A leucine in a loop of the target stands out at this site, a hydrophobic side chain with acidic and polar neighbours close by. The target is the E subunit of NADH-quinone oxidoreductase from Bacteroidota, or possibly one domain of it, and the binder is a helical minibinder of 94 residues. All structures and binding outcomes here are computed, and none is measured.

Target sequence: MLEKKEITICLGSSCFARGNKRTVQVIQKFIKDHKLDDYVFFHGGHCFGHCEKAPILKVDKRIYEHVDYLNVIDILSDEFDGYY

Starting binder: SGFKALIEELAEENPEAAERIMKLMDKLFEEHIDLIVPFIELFRAHYKVRKLGVPVDEVIDAAKKMIEEAPEEAKEFFEDLIAKYEKLAEEAAQ

This is the structural model for those sequences.
Amino acid sequence: MLEKKEITICLGSSCFARGNKRTVQVIQKFIKDHKLDDYVFFHGGHCFGHCEKAPILKVDKRIYEHVDYLNVIDILSDEFDGYY
Amino acid sequence: SGFKALIEELAEENPEAAERIMKLMDKLFEEHIDLIVPFIELFRAHYKVRKLGVPVDEVIDAAKKMIEEAPEEAKEFFEDLIAKYEKLAEEAAQ
Repeated sequence: MLEKKEITICLGSSCFARGNKRTVQVIQKFIKDHKLDDYVFFHGGHCFGHCEKAPILKVDKRIYEHVDYLNVIDILSDEFDGYY
Repeated sequence: SGFKALIEELAEENPEAAERIMKLMDKLFEEHIDLIVPFIELFRAHYKVRKLGVPVDEVIDAAKKMIEEAPEEAKEFFEDLIAKYEKLAEEAAQ
């Protein structure tokens, strides 16, 4: 039985740059293209203010730092291995 | 890390090619968002072929499907990428 996961991306007000929008777009397209809608709840959240570590992606309790549109798909592929 | 690391390795070996890939990604995000994940996954699969021996034929088949849907200005870039995969597959068969 495949577990439903919660994905939270911290965008922060200082993180509304174009690169952060692209990161969200990649996550959304990954979920749609691999038909993961029933296995994931994806939403925004607040990070705790460290631009050095932002953007932060949280998958359940696992925390990923310095996430951008170039590395996010690797995280998703690992997290959803076996789901598609 | 797969895709980002591969872009960084490419930038060291061929900065012009890395720049062309990044410009293509800009266009995909702006005009062809439905292709961005397939493109990233294709490029990542190229990295796996080089490092882990993943079947190249599967990568090539996926890339050909992307070309059928790609805008004209992106086709040359995808065709060049496919040619590199095909060359790699020929070398691995030796």

In the starting model, that leucine, target Leu70, is surrounded by binder Phe3 and Lys4 from helix 1 and Met22 and Met25 from helix 2. Binder Phe29, Ile33, Val37 and Ile40 cover an adjoining surface that includes target Val26, Phe30, Tyr69 and Ile73. Binder Lys4, Asp26 and Arg44 form salt bridges with target Asp68, Arg22 and Asp74, respectively. Each trial is built on and compared with the parent sequence, meaning the best design so far.

Trial 1 makes the mutation I40M in helix 3, where the isoleucine rests against target Ile73. Predicted affinity rises, and I40M enters the parent sequence. The methionine keeps that contact and also reaches target Val26. Elsewhere, binder Phe3 gains target Ile73, while binder Met25 loses target Tyr69. A longer, flexible side chain probably spans this hydrophobic patch better.

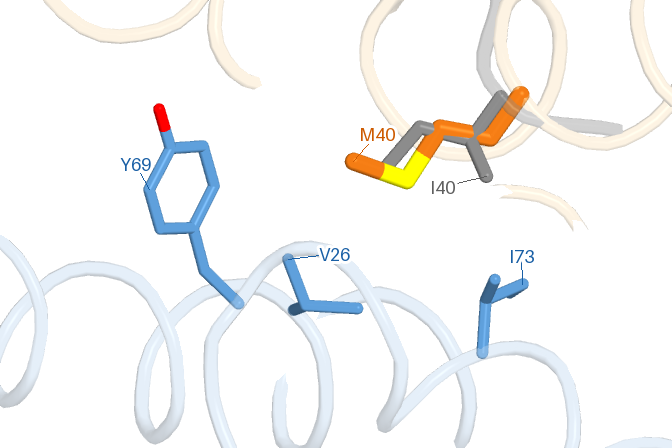
I40M, with the old side chain in gray, the new one in orange, and target Val26, Tyr69 and Ile73 in blue. Each close-up shows one of several predicted models, with close polar atoms joined by dashes; the text counts only contacts that most of the models share.

Trial 2 combines M22Y, F29Y and E30D in helix 2. Binder Phe29 lies against target Arg22, Gln25, Val26 and Tyr69, while the methionine now only grazes Tyr69 and the glutamate Arg22. Predicted affinity falls. Binder Tyr22 meets target Leu70 and the aspartate stays marginal, but binder Tyr29 loses target Gln25 and binder Met40 loses target Val26. The added hydroxyl at position 29 may disturb the packing, though its effect is not isolated.

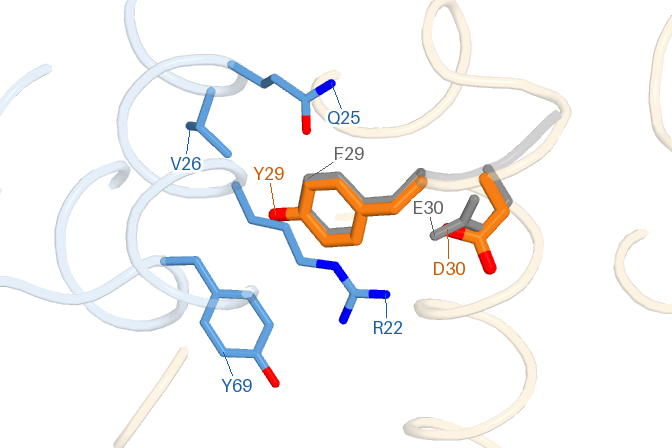
F29Y and E30D beside target Arg22, Gln25, Val26 and Tyr69.

Trial 3 introduces K4R, D26M and R44L, one in each of the first three helices. The old residues pair with target Asp68, Arg22 and Asp74, and binder Arg44 also hydrogen-bonds to target Ser77. The result is a large fall in predicted affinity. The new arginine keeps the bridge to target Asp68 but leaves Asn71, the methionine lies against target Arg22 and Tyr69, and the leucine against target Asp74. Losing two salt bridges plausibly outweighs the added packing and a new backbone hydrogen bond from binder Gly2.

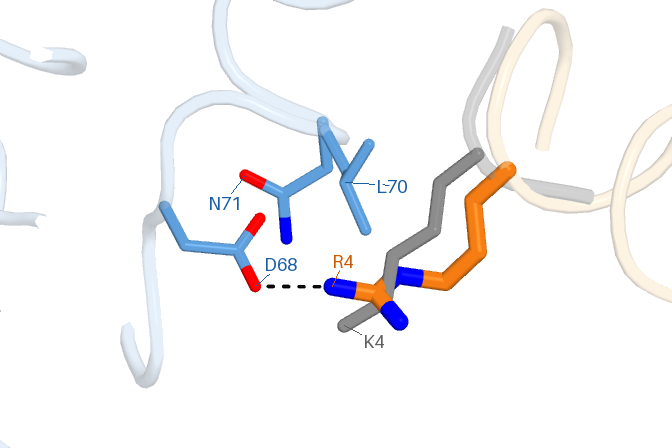
K4R with target Asp68, Leu70 and Asn71.

Trial 4 tests F29V, D34H and R44K. The phenylalanine covers target Val26 and Tyr69, the aspartate in helix 3 brushes target Lys29 and Asp33, and the arginine holds target Asp74 and Ser77. Predicted affinity falls sharply. The variant has no reliable modelled placement, so its contacts cannot be read. Removing the large ring is one possible cause.

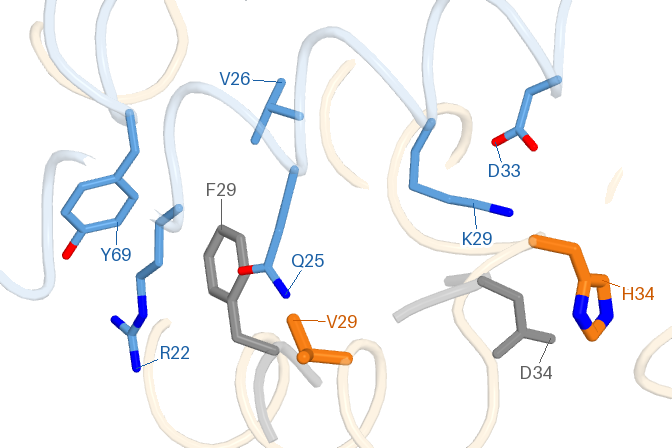
F29V and D34H laid onto the parent's pose, near target Arg22, Val26, Lys29, Asp33 and Tyr69.

Trial 5 is V37L, at a helix 3 valine that touches target Lys29 and Phe30. This mutation lowers predicted affinity. The leucine keeps both partners and adds target Asp33 and Ile73, but binder Met40 comes away from target Val26. The extra bulk seems to compromise a neighbour's fit, so more contacts at one position need not improve the whole.

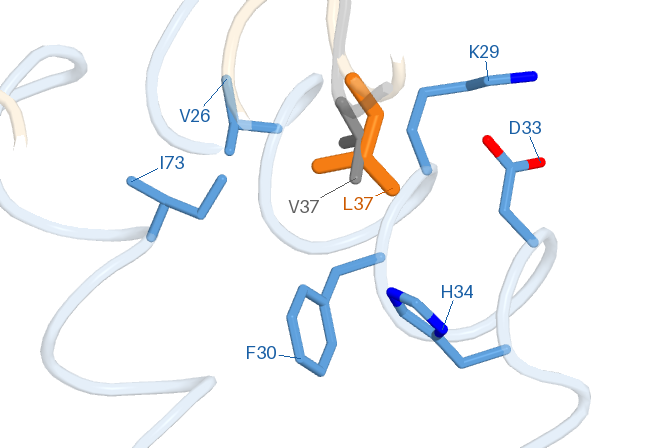
V37L among target Val26, Lys29, Phe30, Asp33 and Ile73.

Trial 6 makes F29I alone, replacing the ring that meets target Arg22, Gln25, Val26 and Tyr69. Predicted affinity falls steeply. Of these, isoleucine retains only Arg22 and Tyr69, and binder Lys4 loses some packing against target Asp68. Hydrophobicity alone appears insufficient here without the reach and flat face of the ring.

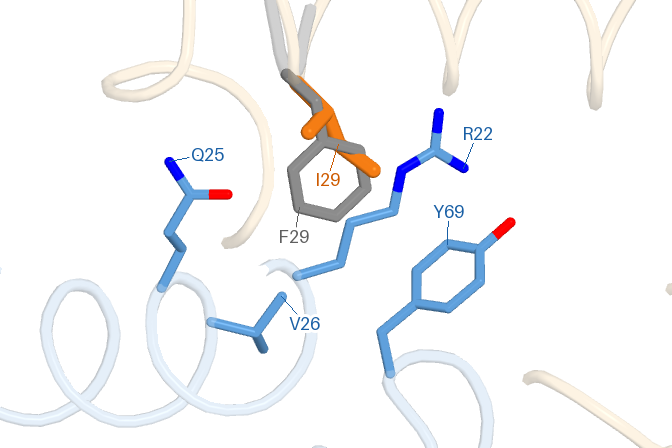
F29I facing target Arg22, Gln25, Val26 and Tyr69.

Trial 7 brings together A18Y, V37T and M40I. The alanine in helix 2 has no lasting target contact, the valine meets target Lys29 and Phe30, and the methionine spans target Val26 and Ile73. A large drop in predicted affinity follows. The tyrosine finds no partner, the threonine touches only target Asp33, and the isoleucine gives up target Val26, although binder Met25 regains target Tyr69. Thinner hydrophobic packing along helix 3 is the likely cost.

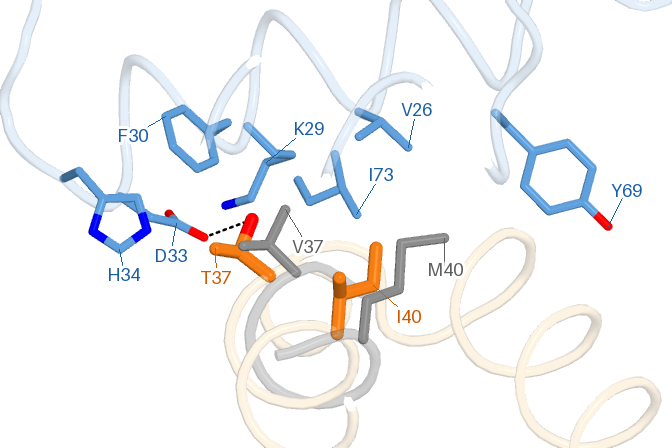
V37T and M40I with target Val26, Lys29, Phe30, Asp33 and Ile73.

Trial 8 tries V37K, putting a positive charge where valine sits against target Lys29 and Phe30. Predicted affinity falls far below the parent's, and no dependable bound arrangement emerges. Lysine is probably too long and too costly to bury, particularly beside the target's own lysine.

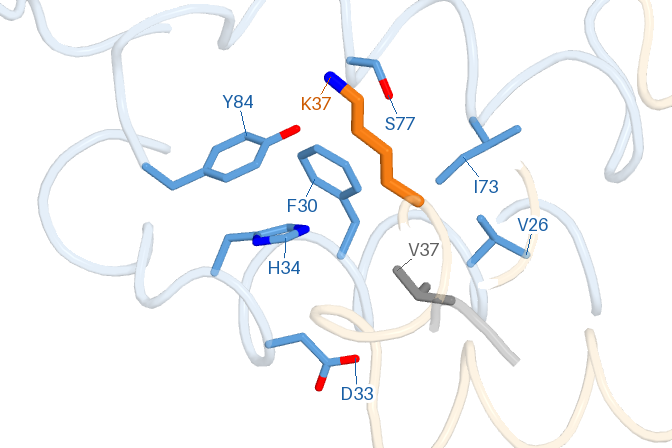
V37K superimposed on the parent's pose, with target Val26, Phe30, Asp33, His34 and Ile73.

Trial 9 combines K4N, I33Q and V37Q. The lysine contacts target Asp68, Leu70 and Asn71, the isoleucine in helix 3 lies along target Gln25 and Lys29, and the valine meets target Lys29 and Phe30. Together they lower predicted affinity greatly, leaving the binder's position uncertain. The three amides remove a charge and two hydrophobic side chains, and any of these losses could contribute.

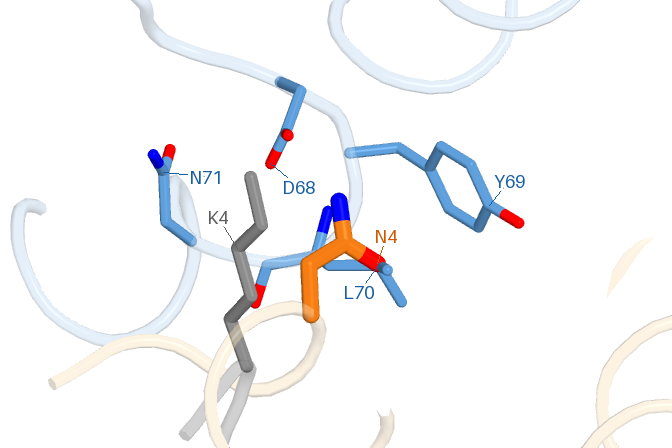
K4N laid onto the parent's pose, beside target Asp68, Tyr69, Leu70 and Asn71.

Trial 10 changes helix 3 with D34L, V37F and R44P. The aspartate skims target Lys29 and Asp33, the valine touches target Lys29 and Phe30, and the arginine bonds to target Asp74 and Ser77. Predicted affinity falls heavily, with no trustworthy model of the complex. Proline may distort the helix and phenylalanine may crowd the interface, but their effects cannot be separated.

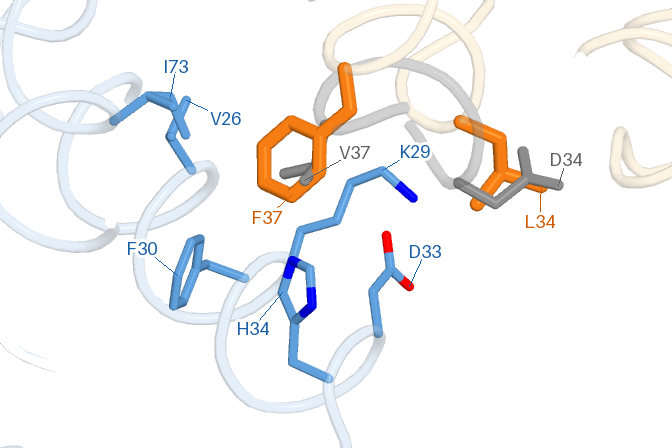
V37F and D34L near target Lys29, Phe30, Asp33 and His34.

Trial 11 makes F29Q, I33Q and M40W, at residues that between them cover target Arg22, Gln25, Val26, Lys29, Tyr69 and Ile73. The fall in predicted affinity is large, and the binder cannot be placed with confidence. Two polar side chains and a bulky indole presumably match this largely nonpolar surface poorly.

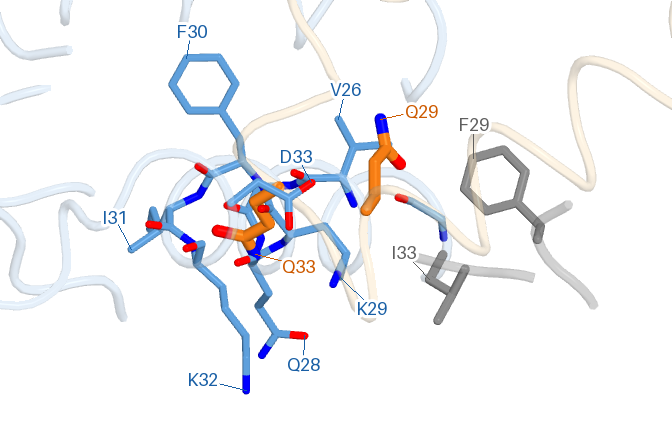
F29Q and I33Q overlaid on the parent's pose, with target Arg22, Val26, Lys29 and Phe30.

Trial 12 tests I33V, E41D and R44Y in helix 3. The isoleucine touches target Gln25 and Lys29, the glutamate hydrogen-bonds to target His34, and the arginine engages target Asp74 and Ser77. Predicted affinity drops sharply. The aspartate preserves its hydrogen bond, but the valine loses target Lys29 and the tyrosine merely brushes target Ser77 and Asp78. The missing salt bridge and the shorter reach at position 33 may both matter.

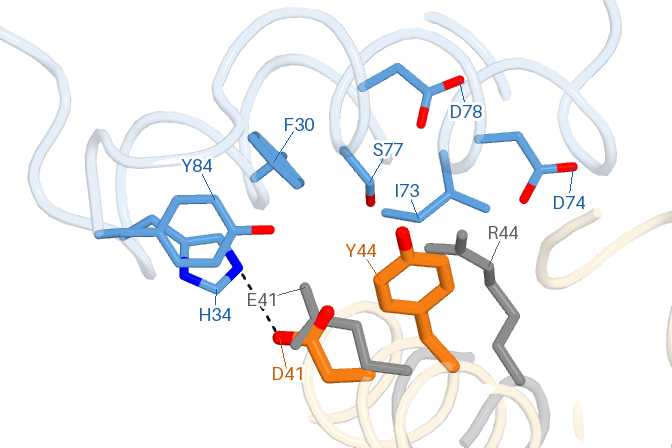
R44Y and E41D with target His34, Asp74, Ser77 and Asp78.

Trial 13 introduces I7L in helix 1, A70V in a loop and E86K in helix 5. None of the old residues touches the target consistently. Predicted affinity rises, and all three mutations join the parent sequence. Binder Leu7 now reaches target Leu70, while the other two remain without steady contacts, and binder Lys75 gains a salt bridge to target Asp33. Fuller enclosure of the target's leucine could explain the gain, as could the new charge pair, but no single mutation can be credited.

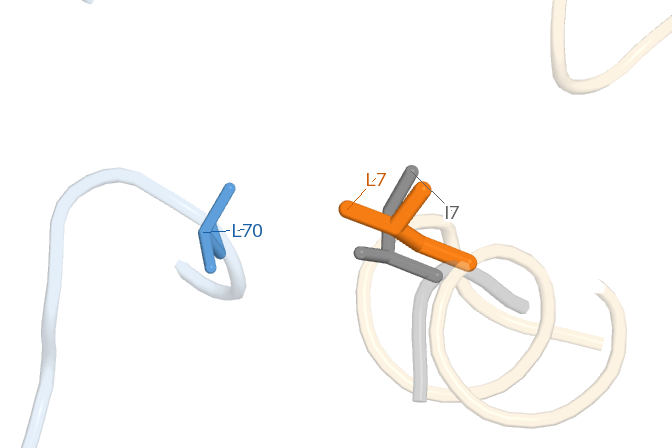
I7L beside target Leu70.

Trial 14 combines F29Y, I33Q and P38I. The phenylalanine contacts target Arg22, Gln25, Val26 and Tyr69, the isoleucine target Gln25 and Lys29, and the proline in helix 3 just grazes target Asp33. Predicted affinity falls a long way. The tyrosine loses target Gln25, the glutamine hardly meets either former partner, and position 38 stays peripheral. A salt bridge that the parent now has between binder Asp34 and target Lys29 also disappears, suggesting a looser fit along this target helix.

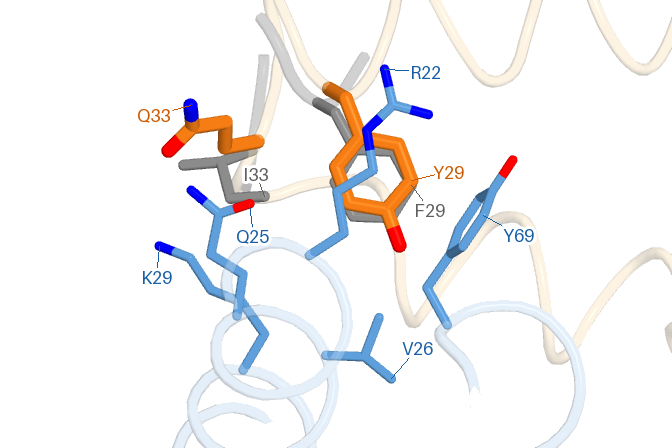
F29Y and I33Q with target Arg22, Gln25, Val26, Lys29 and Tyr69.

Trial 15 is I33W, at the isoleucine lying along target Gln25 and Lys29. There is a fall in predicted affinity. Tryptophan touches the same residues, so the contacts do not explain the result.

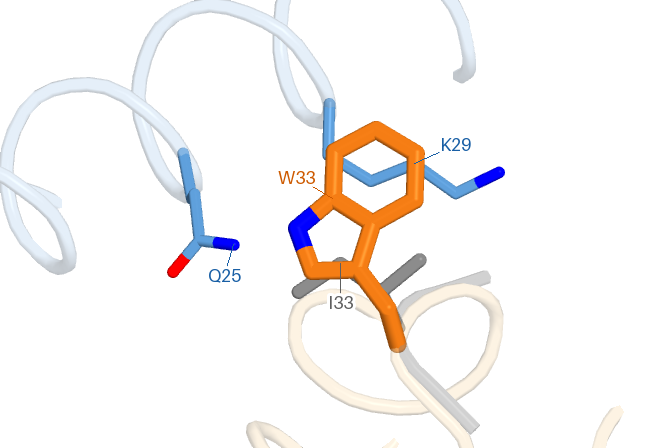
I33W next to target Gln25 and Lys29.

Trial 16 makes F29D, placing a carboxylate where the ring meets target Arg22, Gln25, Val26 and Tyr69. Predicted affinity falls steeply, and the complex has no convincing modelled geometry. Any attraction to the target's arginine probably cannot repay the lost packing and the cost of burying a charge.

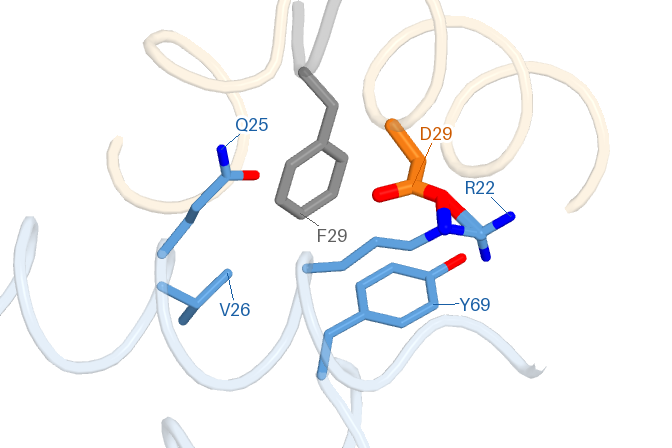
F29D among target Arg22, Gln25, Val26 and Tyr69.

Trial 17 tries E30Q, at a helix 2 glutamate in glancing contact with target Arg22. Predicted affinity is essentially unchanged, and the parent sequence keeps its glutamate. The glutamine makes no persistent contact, which suggests that this charge contributes little.

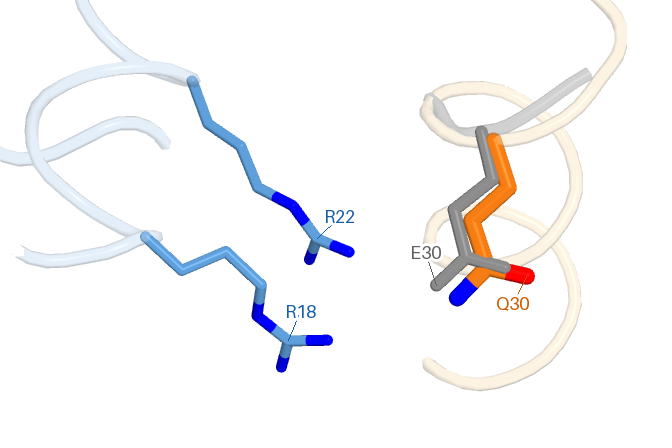
E30Q near target Arg18 and Arg22.

Trial 18 introduces I33Y, E41L and R44H. The isoleucine's target partners are Gln25 and Lys29, the glutamate's is His34, and the arginine's are Asp74 and Ser77. The combination brings a large fall in predicted affinity. The tyrosine keeps its packing and adds a hydrogen bond to the backbone of target Gln25. However, the leucine trades target His34 for Ile73, the histidine scarcely reaches the arginine's partners, and binder Lys75 loses target Asp33. The lost polar interactions likely outweigh the additions.

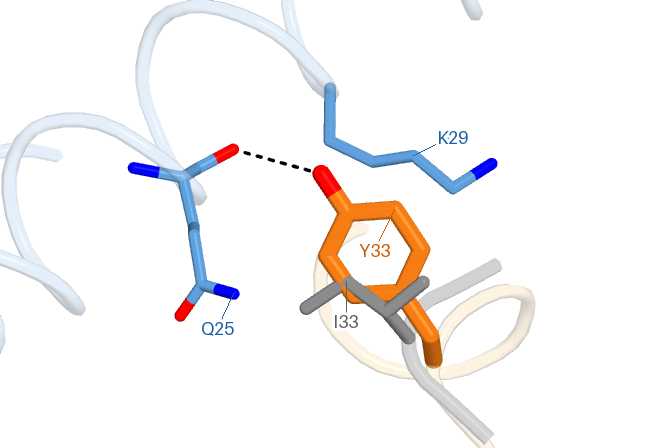
I33Y alongside target Gln25 and Lys29.

Trial 19 is V37D, at the valine now nestled against target Lys29, Phe30 and Ile73. Predicted affinity falls sharply, and no reliable placement is found. As with lysine here, the probable problem is a charge pressed against hydrophobic residues.

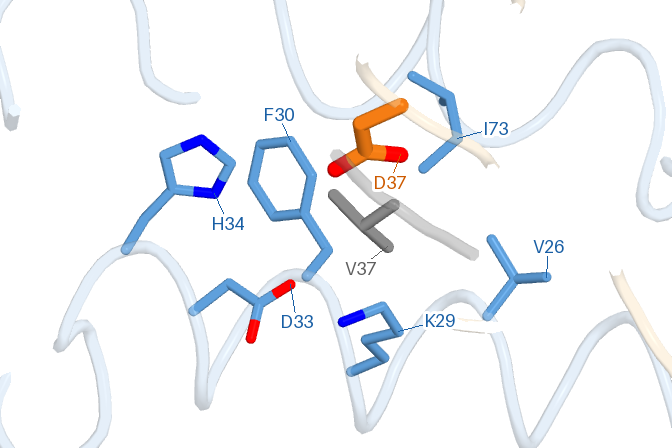
V37D with target Val26, Lys29, Phe30, Asp33 and Ile73.

The best design overall is the one from trial 13, carrying I7L, I40M, A70V and E86K. Its predicted affinity is far above that of the starting binder, and its interface is modelled with confidence.

Final binder: SGFKALLEELAEENPEAAERIMKLMDKLFEEHIDLIVPFMELFRAHYKVRKLGVPVDEVIDAAKKMIEEVPEEAKEFFEDLIAKYKKLAEEAAQ

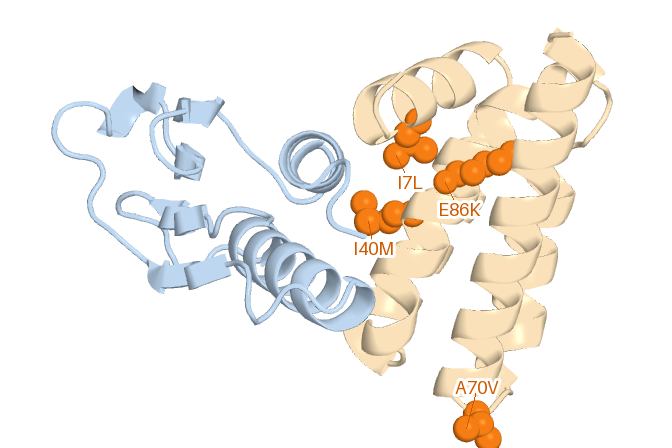
The final complex, with the target in pale blue, the binder in pale orange and the side chains that differ from the start as orange spheres.

The predictions favor a closely fitted hydrophobic centre. The clearest preferences are for binder Phe29, whose ring covers target Val26 and Tyr69, and for small, nonpolar binder Val37 against target Phe30. Methionine is preferred to isoleucine at binder position 40, where it spans target Val26 and Ile73, and isoleucine to tryptophan at position 33. Binder Phe3, Lys4, Leu7, Met22 and Met25 enclose target Leu70, although Leu7 is tested only alongside other mutations.

Around this centre, the favored design pairs binder Lys4, Asp26, Asp34, Arg44 and Lys75 with target Asp68, Arg22, Lys29, Asp74 and Asp33, respectively, and binder Glu41 with target His34. Every variant lacking binder Arg44 has much lower predicted affinity, though each carries other mutations too. The predictions argue against charge at binder position 37, acidic or smaller side chains at 29, extra bulk at 33 or 37, and trading the surrounding salt bridges for more nonpolar contact.